Side-chain recognition at the surface of a Corynebacterium sigma factor

The surface covered by the binder is built mostly from helices, with a few stretches of loop, and mixes hydrophobic side chains with charged ones. It belongs to an RNA polymerase sigma-70 factor of the ECF subfamily from Corynebacterium renale, and the sequence may represent a single domain of that protein.

Target sequence: MHGGDIYASATDEFLTRHHLAGDSRAFREIVRRHERAVRWVARRYARTEADIDDIVQDTFLKAAQKMDTFRGTAKLSTWLHRICMNVGADFMRHRFRREVPTDSADLSTFYAQLAWDPLDSWDTALWVRAALRHISAQQVVALVLIDAFGYSVKHVAAREGVAVGTIKSRRARGRDCLRMVLHA

The binder is a helical miniprotein of 66 residues, whose position on the target is initially uncertain.

Starting sequence: MDKFDKATEKAENGKDGFDKYEKKVEEKFKNGEITEEEYKEYMIRGNIAFIAFLLDPVPPYKFLEE

Co-folded model of the target and the binder:
């Protein structure tokens, strides 16, 4: 029996307080809960599974060391994501010496330099690409503003000048596509 | 430009960038500028980059909770 059972239903807030109080079981549950999401983020900065493992490990090591700076006003997942991005960026700087495109440059052009160990199935990659092509700009905006930046559906609808139901539909369609891609 | 407008512009630029990258890769392949192996690699990289963009800065756990 692993020492995480009493923490398995605990909130992230409870876990952070107990980690700061010195209970290593709390941080082990934080890792168990968030590792998959952190690993997914790390893949954008890595060329091999070993690199992904290194970025993930370093992310959680830094998170444990810096937990006293986490004030709980943002979600723990958002905070972990930011650490992972910083770790990944440092990792890339040690591996690449290429000029980064300007701020107006296409982000996908920058990411084209990142290596991902190719999947064993090109058919899977084609299917993923076809699914991603069907996400419209409006769906991307809704998905990113709500799920990435945390704006409410009402806020987005008001600012975009459309009905709340329109934003809900755009978000739902974008999420369906992304769910399909992540399960591929 | 406020934070909301910057976030909106970032979202639009990400989609536009993915579309432009795709067209560029396809054009290079049609013109013989890249090999089939390079075409496949660039298409995979484009997938990864756009998925990563869609997830940044929100962890994917929100999509897994449903």
């Amino acid at each position: 029996m692993h020492g995480g059972d009493i923490y398995a239903s605990a909130t992230d807030e409870f876990l952070t307080r107990h980690h700061l109080a010195g209970d290593s079981r709390a941080f082990r549950e934080i890792v168990r809960r968030h590792e998959r999401a952190v690993r997914w983020v790390a893949r954008r900065y890595a060329r091999t599974e070993a690199d992904i493992d290194d970025i993930v490990q370093d992310t959680f090591l830094k998170a444990a060391q810096k937990m006293d700076t986490f004030r709980g006003t943002a979600k723990l997942s958002t905070w972990l994501h930011r650490i992972c991005m910083n770790v990944g960026a440092d990792f890339m700087r040690h591996r690449f010496r290429r000029e980064v495109p300007t701020d107006s440059a296409d982000l996908s052009t920058f990411y084209a330099q990142l290596a991902w160990d190719p999947l064993d199935s090109w058919d899977t990659a084609l299917w993923v690409r076809a699914a991603l092509r069907h996400i419209s700009a409006q769906q991307v905006v809704a998905l990113v503003l709500i799920d990435a930046f945390g704006y409410s559906v009402k806020h987005v609808a008001a600012r975009e000048g459309v009905a709340v139901g329109t934003i809900k539909s755009r978000r739902a369609r974008g999420r369906d596509c992304l769910r399909m891609v992540l399960h591929a | 430009m406020d934070k909301f407008d910057k976030a909106t512009e970032k979202a639009e630029n990400g989609k536009d960038g993915f579309d432009k990258y795709e067209k560029k890769v396809e054009e290079k392949f049609k013109n013989g500028e890249i090999t089939e192996e390079e075409y496949k690699e660039y298409m995979i990289r484009g997938n990864i980059a756009f998925i990563a963009f869609l997830l940044d800065p929100v962890p994917p756990y929100k999509f897994l909770e449903e």

Nothing here is measured by experiment; all structures and effects on binding are computed predictions.

The first design places F4->Y in the binder's first helix and is likely a better binder than the starting sequence. A defined complex emerges, with the tyrosine against target L145, Y151, V156 and R159. It hydrogen-bonds to E160 and, through a backbone interaction, to Y151. Tyrosine keeps the aromatic ring and adds a hydroxyl, which plausibly suits a hydrophobic patch with a polar rim. This becomes the best design so far.

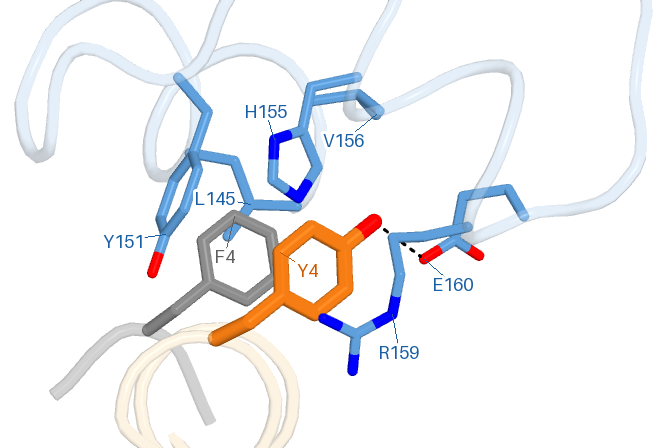
F4->Y beside target L145, Y151, V156, R159 and E160, with the old side chain gray, the new one orange and target residues blue. Only one of the repeated predictions is pictured each time, with dashes for its possible hydrogen bonds; the text goes by what most predictions agree on, which may be fewer bonds.

Under I48->R, in the binder's second helix, the interface is predicted to become stronger. The isoleucine has no consistent partner, whereas arginine reaches target D117 and hydrogen-bonds to the backbone of A115. A long, positive side chain seems well matched to this acidic stretch. The substitution is kept, although a few contacts disappear elsewhere, including a salt bridge from binder E22 to target R133.

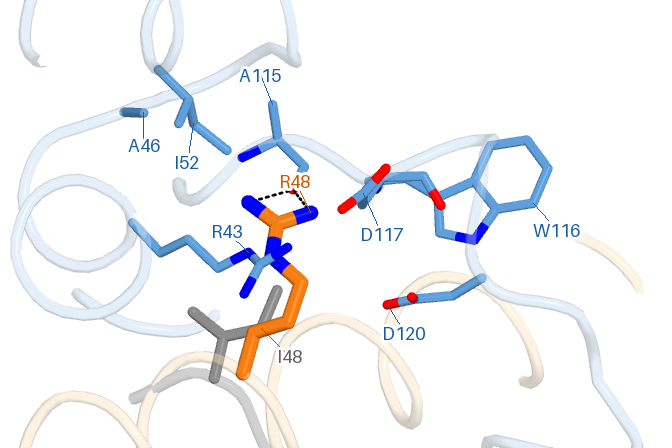
I48->R near target A115, W116, D117 and D120.

Carrying D16->K/P57->V, the binder is expected to attach less firmly. Position 16 stays clear of the target with either charge, while the valine, in a binder loop, gains a contact with target V144. The contacts do not explain the decline, which could come from either substitution, and both are dropped.

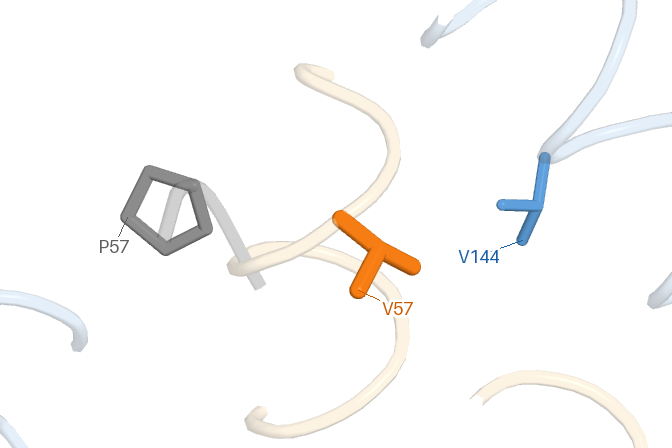
P57->V near target V144, with the old binder laid onto the new pose.

With F53->Y in the second helix, the binder is probably far weaker than the best design so far. Phenylalanine only grazes target Y111 and V140, and tyrosine makes no lasting contact. So small a loss hardly accounts for the result, though the hydroxyl may be unwelcome in hydrophobic surroundings. F53 stays.

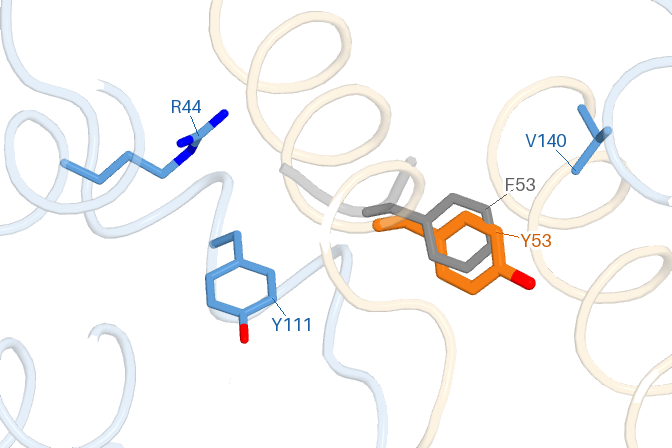
F53->Y among target R44, Y111 and V140.

For K24->M/L55->F, the prediction is weakened binding. Binder position 24 is out of contact before and after. L55 rests against target W40, L178 and L182, and phenylalanine keeps W40 and L182 but loses L178. The rigid ring may fit less well than a branched chain, although the pair leaves the cause uncertain. Neither is retained.

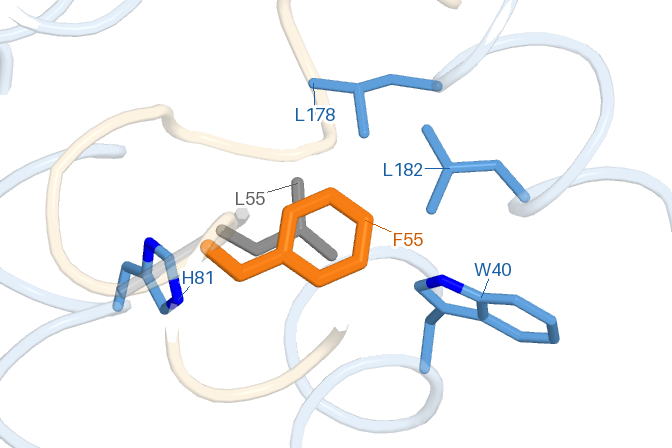
L55->F beside target W40, H81, L178 and L182.

Carrying R48->K/F50->I, the binder is predicted to bind far worse. Lysine gives up the hydrogen bond to target A115, but still meets D117, touches L119 and forms a salt bridge with D120. Isoleucine loses the hold that F50 has on target L132 and I135. That lost hydrophobic contact is a plausible cause, though the two effects cannot be separated. R48 and F50 remain.

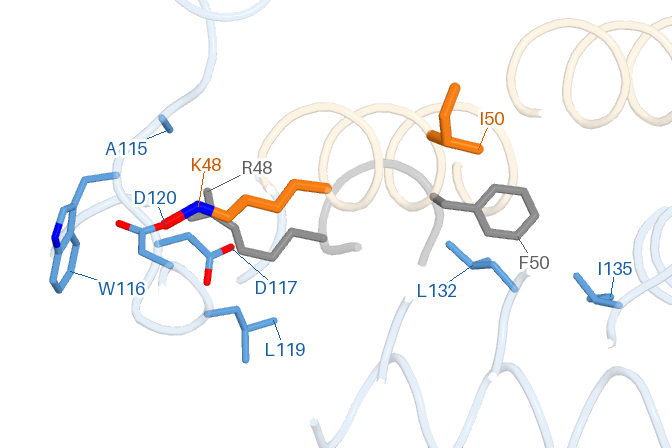
R48->K/F50->I with target A115, D117, L119, D120, L132 and I135.

Placing P60->I/Y61->A in the binder's third helix likely leaves it on par with the best design so far. Isoleucine finds target W40, V41 and L182, where proline has no regular partner. Alanine surrenders the tyrosine's contacts with target H81 and R82 and merely brushes A37 and S77. Gain and loss may cancel, and the pair is not adopted.

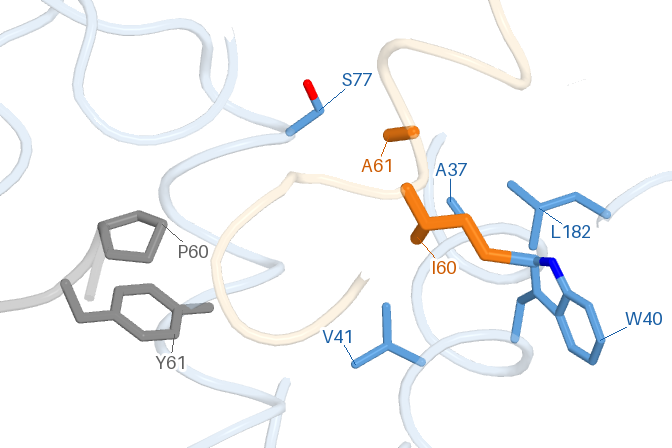
P60->I/Y61->A near target A37, W40, V41, S77 and L182, with the old binder laid onto the new pose.

Under F50->W/Y61->F, the modelled interface becomes much weaker. The binder can no longer be placed reliably, so new contacts cannot be read. Tryptophan may be too bulky where F50 meets target L132 and I135, while position 61 loses its hydroxyl near target H81 and R82. Both designs that replace F50 fare badly, but each carries a second change. This pair is also discarded.

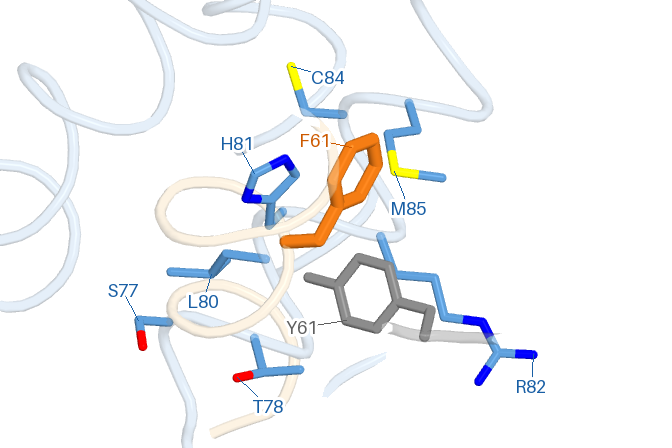
Y61->F near target H81 and R82, with the variant laid onto the earlier design's pose.

Carrying Y4->K/Y21->H, the binder is expected to attach far less firmly, again without a well-defined complex. Lysine removes the ring that lies against target L145, Y151 and V156 and would bring a positive charge near R159. Histidine offers a smaller, more polar ring where binder Y21 meets target Y111 and A112. Either could be responsible, and both tyrosines stay.

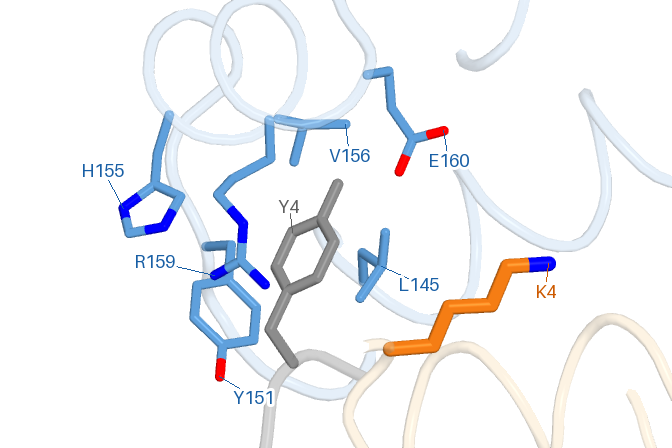
Y4->K among target L145, Y151, V156, R159 and E160, with the variant laid onto the earlier design's pose.

With K40->P/A49->V, the binder is probably much weaker than the best design so far. Beforehand, K40 leans on target W122 and A49 on target Y111; afterwards, the binder's position is unresolved. Both sites lie in the second helix, which proline could disrupt and where valine is a poorer helix former than alanine. The pair is set aside.

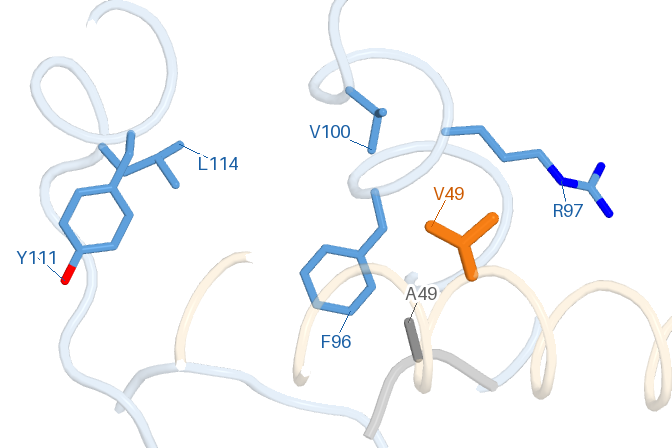
A49->V near target F96, R97, V100, Y111 and L114.

For L55->Y, the computed result is weakened binding. Of the leucine's target partners, W40, L178 and L182, tyrosine retains only L182. The binder also moves, and its A49 parts from target Y111. Together with the earlier phenylalanine, this suggests that the site accommodates leucine more readily than an aromatic ring. L55 is kept.

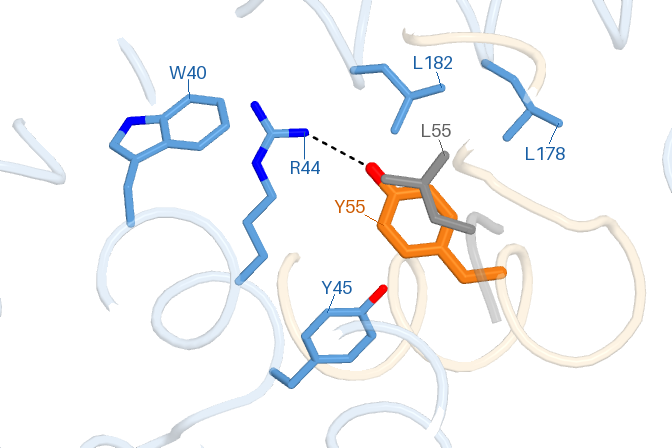
L55->Y beside target W40, R44, Y45, L178 and L182.

Carrying F53->T, the binder is predicted to bind far worse. Threonine loses the light touch on target Y111 and V140, and the binder settles differently. A large and a small hydroxyl-bearing replacement have now fared similarly, so F53 may provide nonpolar support that its sparse target contacts do not reveal. It stays in place.

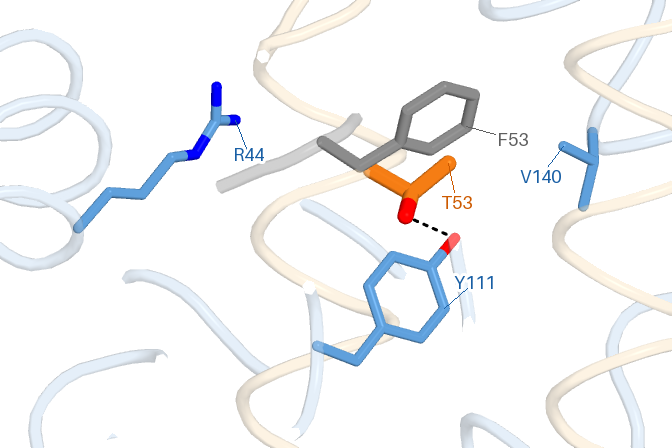
F53->T among target R44, Y111 and V140.

With E26->D in its first helix, the design is likely a better binder than the best so far. Both acids form a salt bridge with target R129. Elsewhere, binder K15 gains hydrogen bonds to the backbone of target L132 and R133, and binder K3 meets F149, while binder I44 leaves W122. The shorter acid may let the helix seat more favorably. D26 is carried forward.

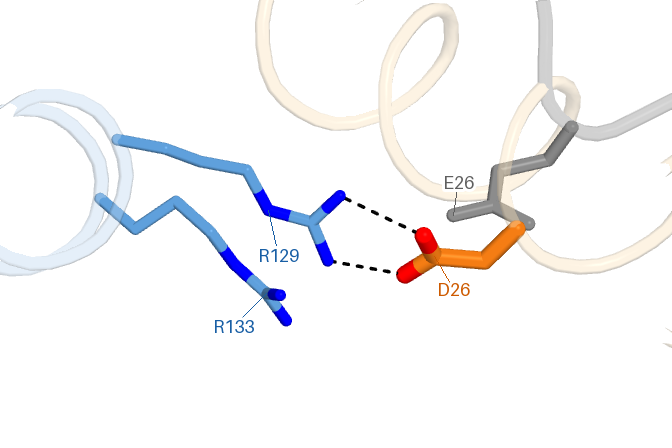
E26->D beside target R129 and R133.

Under K15->E, the interface is predicted to become far weaker. The lysine hydrogen-bonds to the backbone of target L132, R133 and I135 and lies along S136 and A137; with glutamate, no dependable arrangement is found. Backbone carbonyls at the end of a helix attract a positive hydrogen-bond donor, and a carboxylate would probably be repelled there. K15 remains.

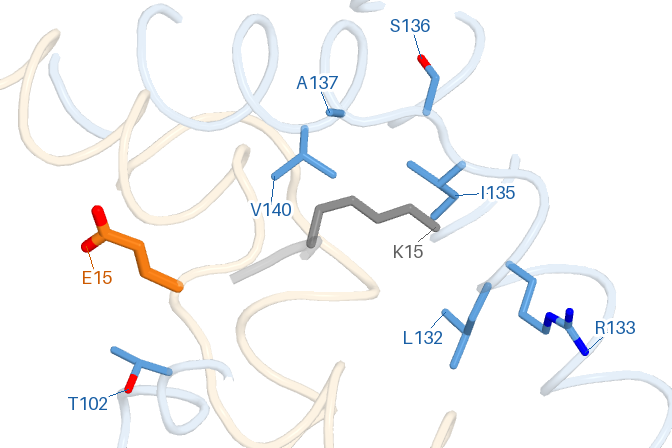
K15->E near target L132, R133, I135, S136 and A137, with the variant laid onto the earlier design's pose.

Carrying E22->Q/P57->G, the binder is expected to attach more firmly. Glutamine stays against target R129, exchanging a salt bridge for a hydrogen bond. Glycine gives up the proline's contact with target V144 and only skims R93. The contacts offer no clear explanation; perhaps binder D26 already answers the charge of R129, or the loop benefits from flexibility. Both substitutions enter the best design so far.

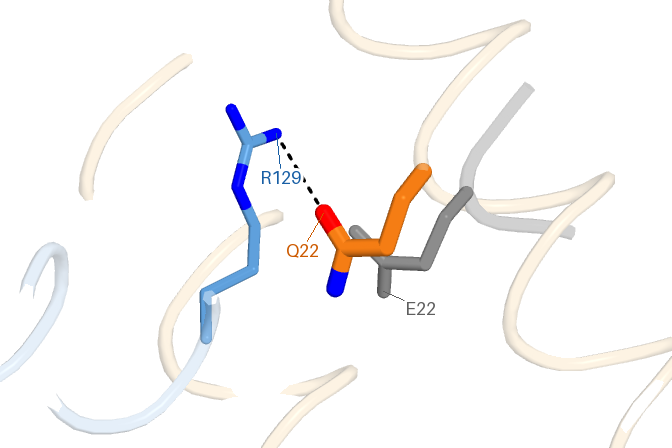
E22->Q beside target R129.

With N47->F in the second helix, the binder is probably far weaker. Asparagine hydrogen-bonds to the backbone of target A125 and nestles against V128, R129 and L132. Phenylalanine keeps L132 and reaches I135, C177 and V181, but the binder is displaced, and its K15 loses hydrogen bonds to target L132 and R133, as Q22 does to R129. New hydrophobic contact apparently cannot repay these polar losses, and N47 stays.

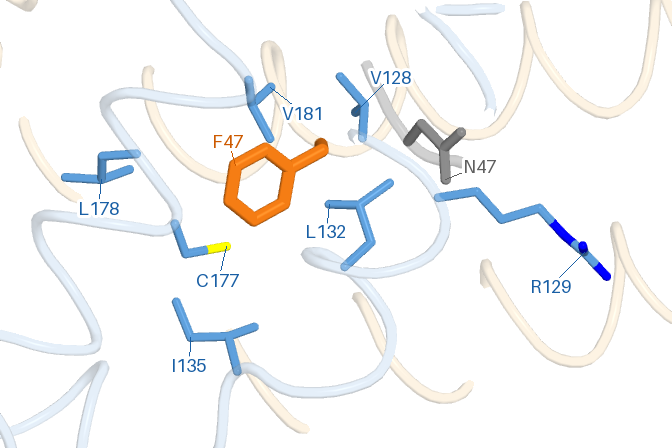
N47->F among target V128, R129, L132, I135, C177 and V181.

For K23->D/M43->V, the prediction is improved binding. The lysine has no settled partner, while aspartate forms a salt bridge with target R133. Valine keeps the methionine's contacts with target W122 and R129 but no longer reaches A125 or L126. Reversing the charge beside an arginine is an appealing explanation, although neither change is tested alone. Both are carried forward.

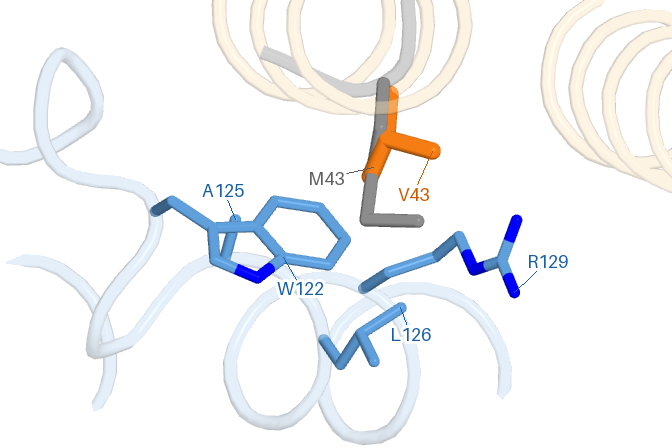
M43->V beside target W122, A125, L126 and R129, with the old binder laid onto the new pose.

Carrying D23->S/D26->G, the binder is predicted to bind about as well as the best design so far. Serine replaces the salt bridge to target R133 with a hydrogen bond, and glycine abandons R129. The binder repositions, bringing its Y4 against target H155 and its R45 against W116. These contacts may compensate, which suggests that the two salt bridges are not indispensable. The aspartates are retained.

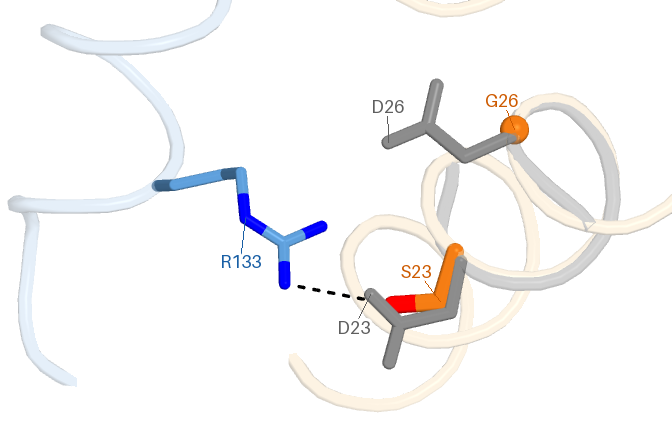
D23->S/D26->G near target R133, with the old binder laid onto the new pose.

The best design overall therefore carries F4->Y/E22->Q/K23->D/E26->D/M43->V/I48->R/P57->G. It is predicted to bind far better than the starting design, and its interface is modelled with confidence.

Final sequence: MDKYDKATEKAENGKDGFDKYQDKVDEKFKNGEITEEEYKEYVIRGNRAFIAFLLDGVPPYKFLEE

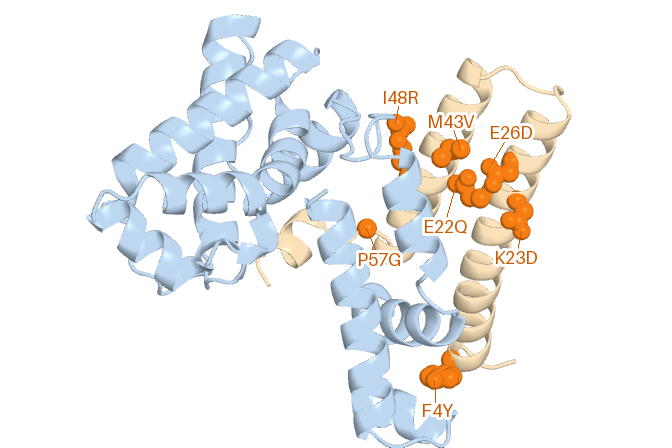
The final complex, with the target pale blue, the binder pale orange and side chains that differ from the start as orange spheres.

On this target, the predictions favor a hydrophobic center held in register by polar groups. The binder's first helix is best served by tyrosine at position 4, against target L145, Y151 and V156 and bonded to E160, and by lysine at 15, facing the backbone of L132, R133 and I135. Target R129 and R133 are met by acidic or neutral polar residues at binder positions 22, 23 and 26, with some latitude in the choice. In the final model, binder D2 and D5 also pair with target R159.

In the second helix, the predictions favor a compact polar asparagine at 47 and arginine at 48, which finally forms salt bridges with target D117 and D120. Nonpolar binder residues F50, I51, F53 and L54, joined by F63 and L64 of the third helix, cover target L132, V140, V144, L178 and L182. The predictions disfavor an acid at binder position 15, a bulky ring at 47, hydroxyl-bearing replacements at 53 and aromatic rings at 55. With less certainty, because those changes come in pairs, they also argue against replacing F50 or putting proline in the second helix.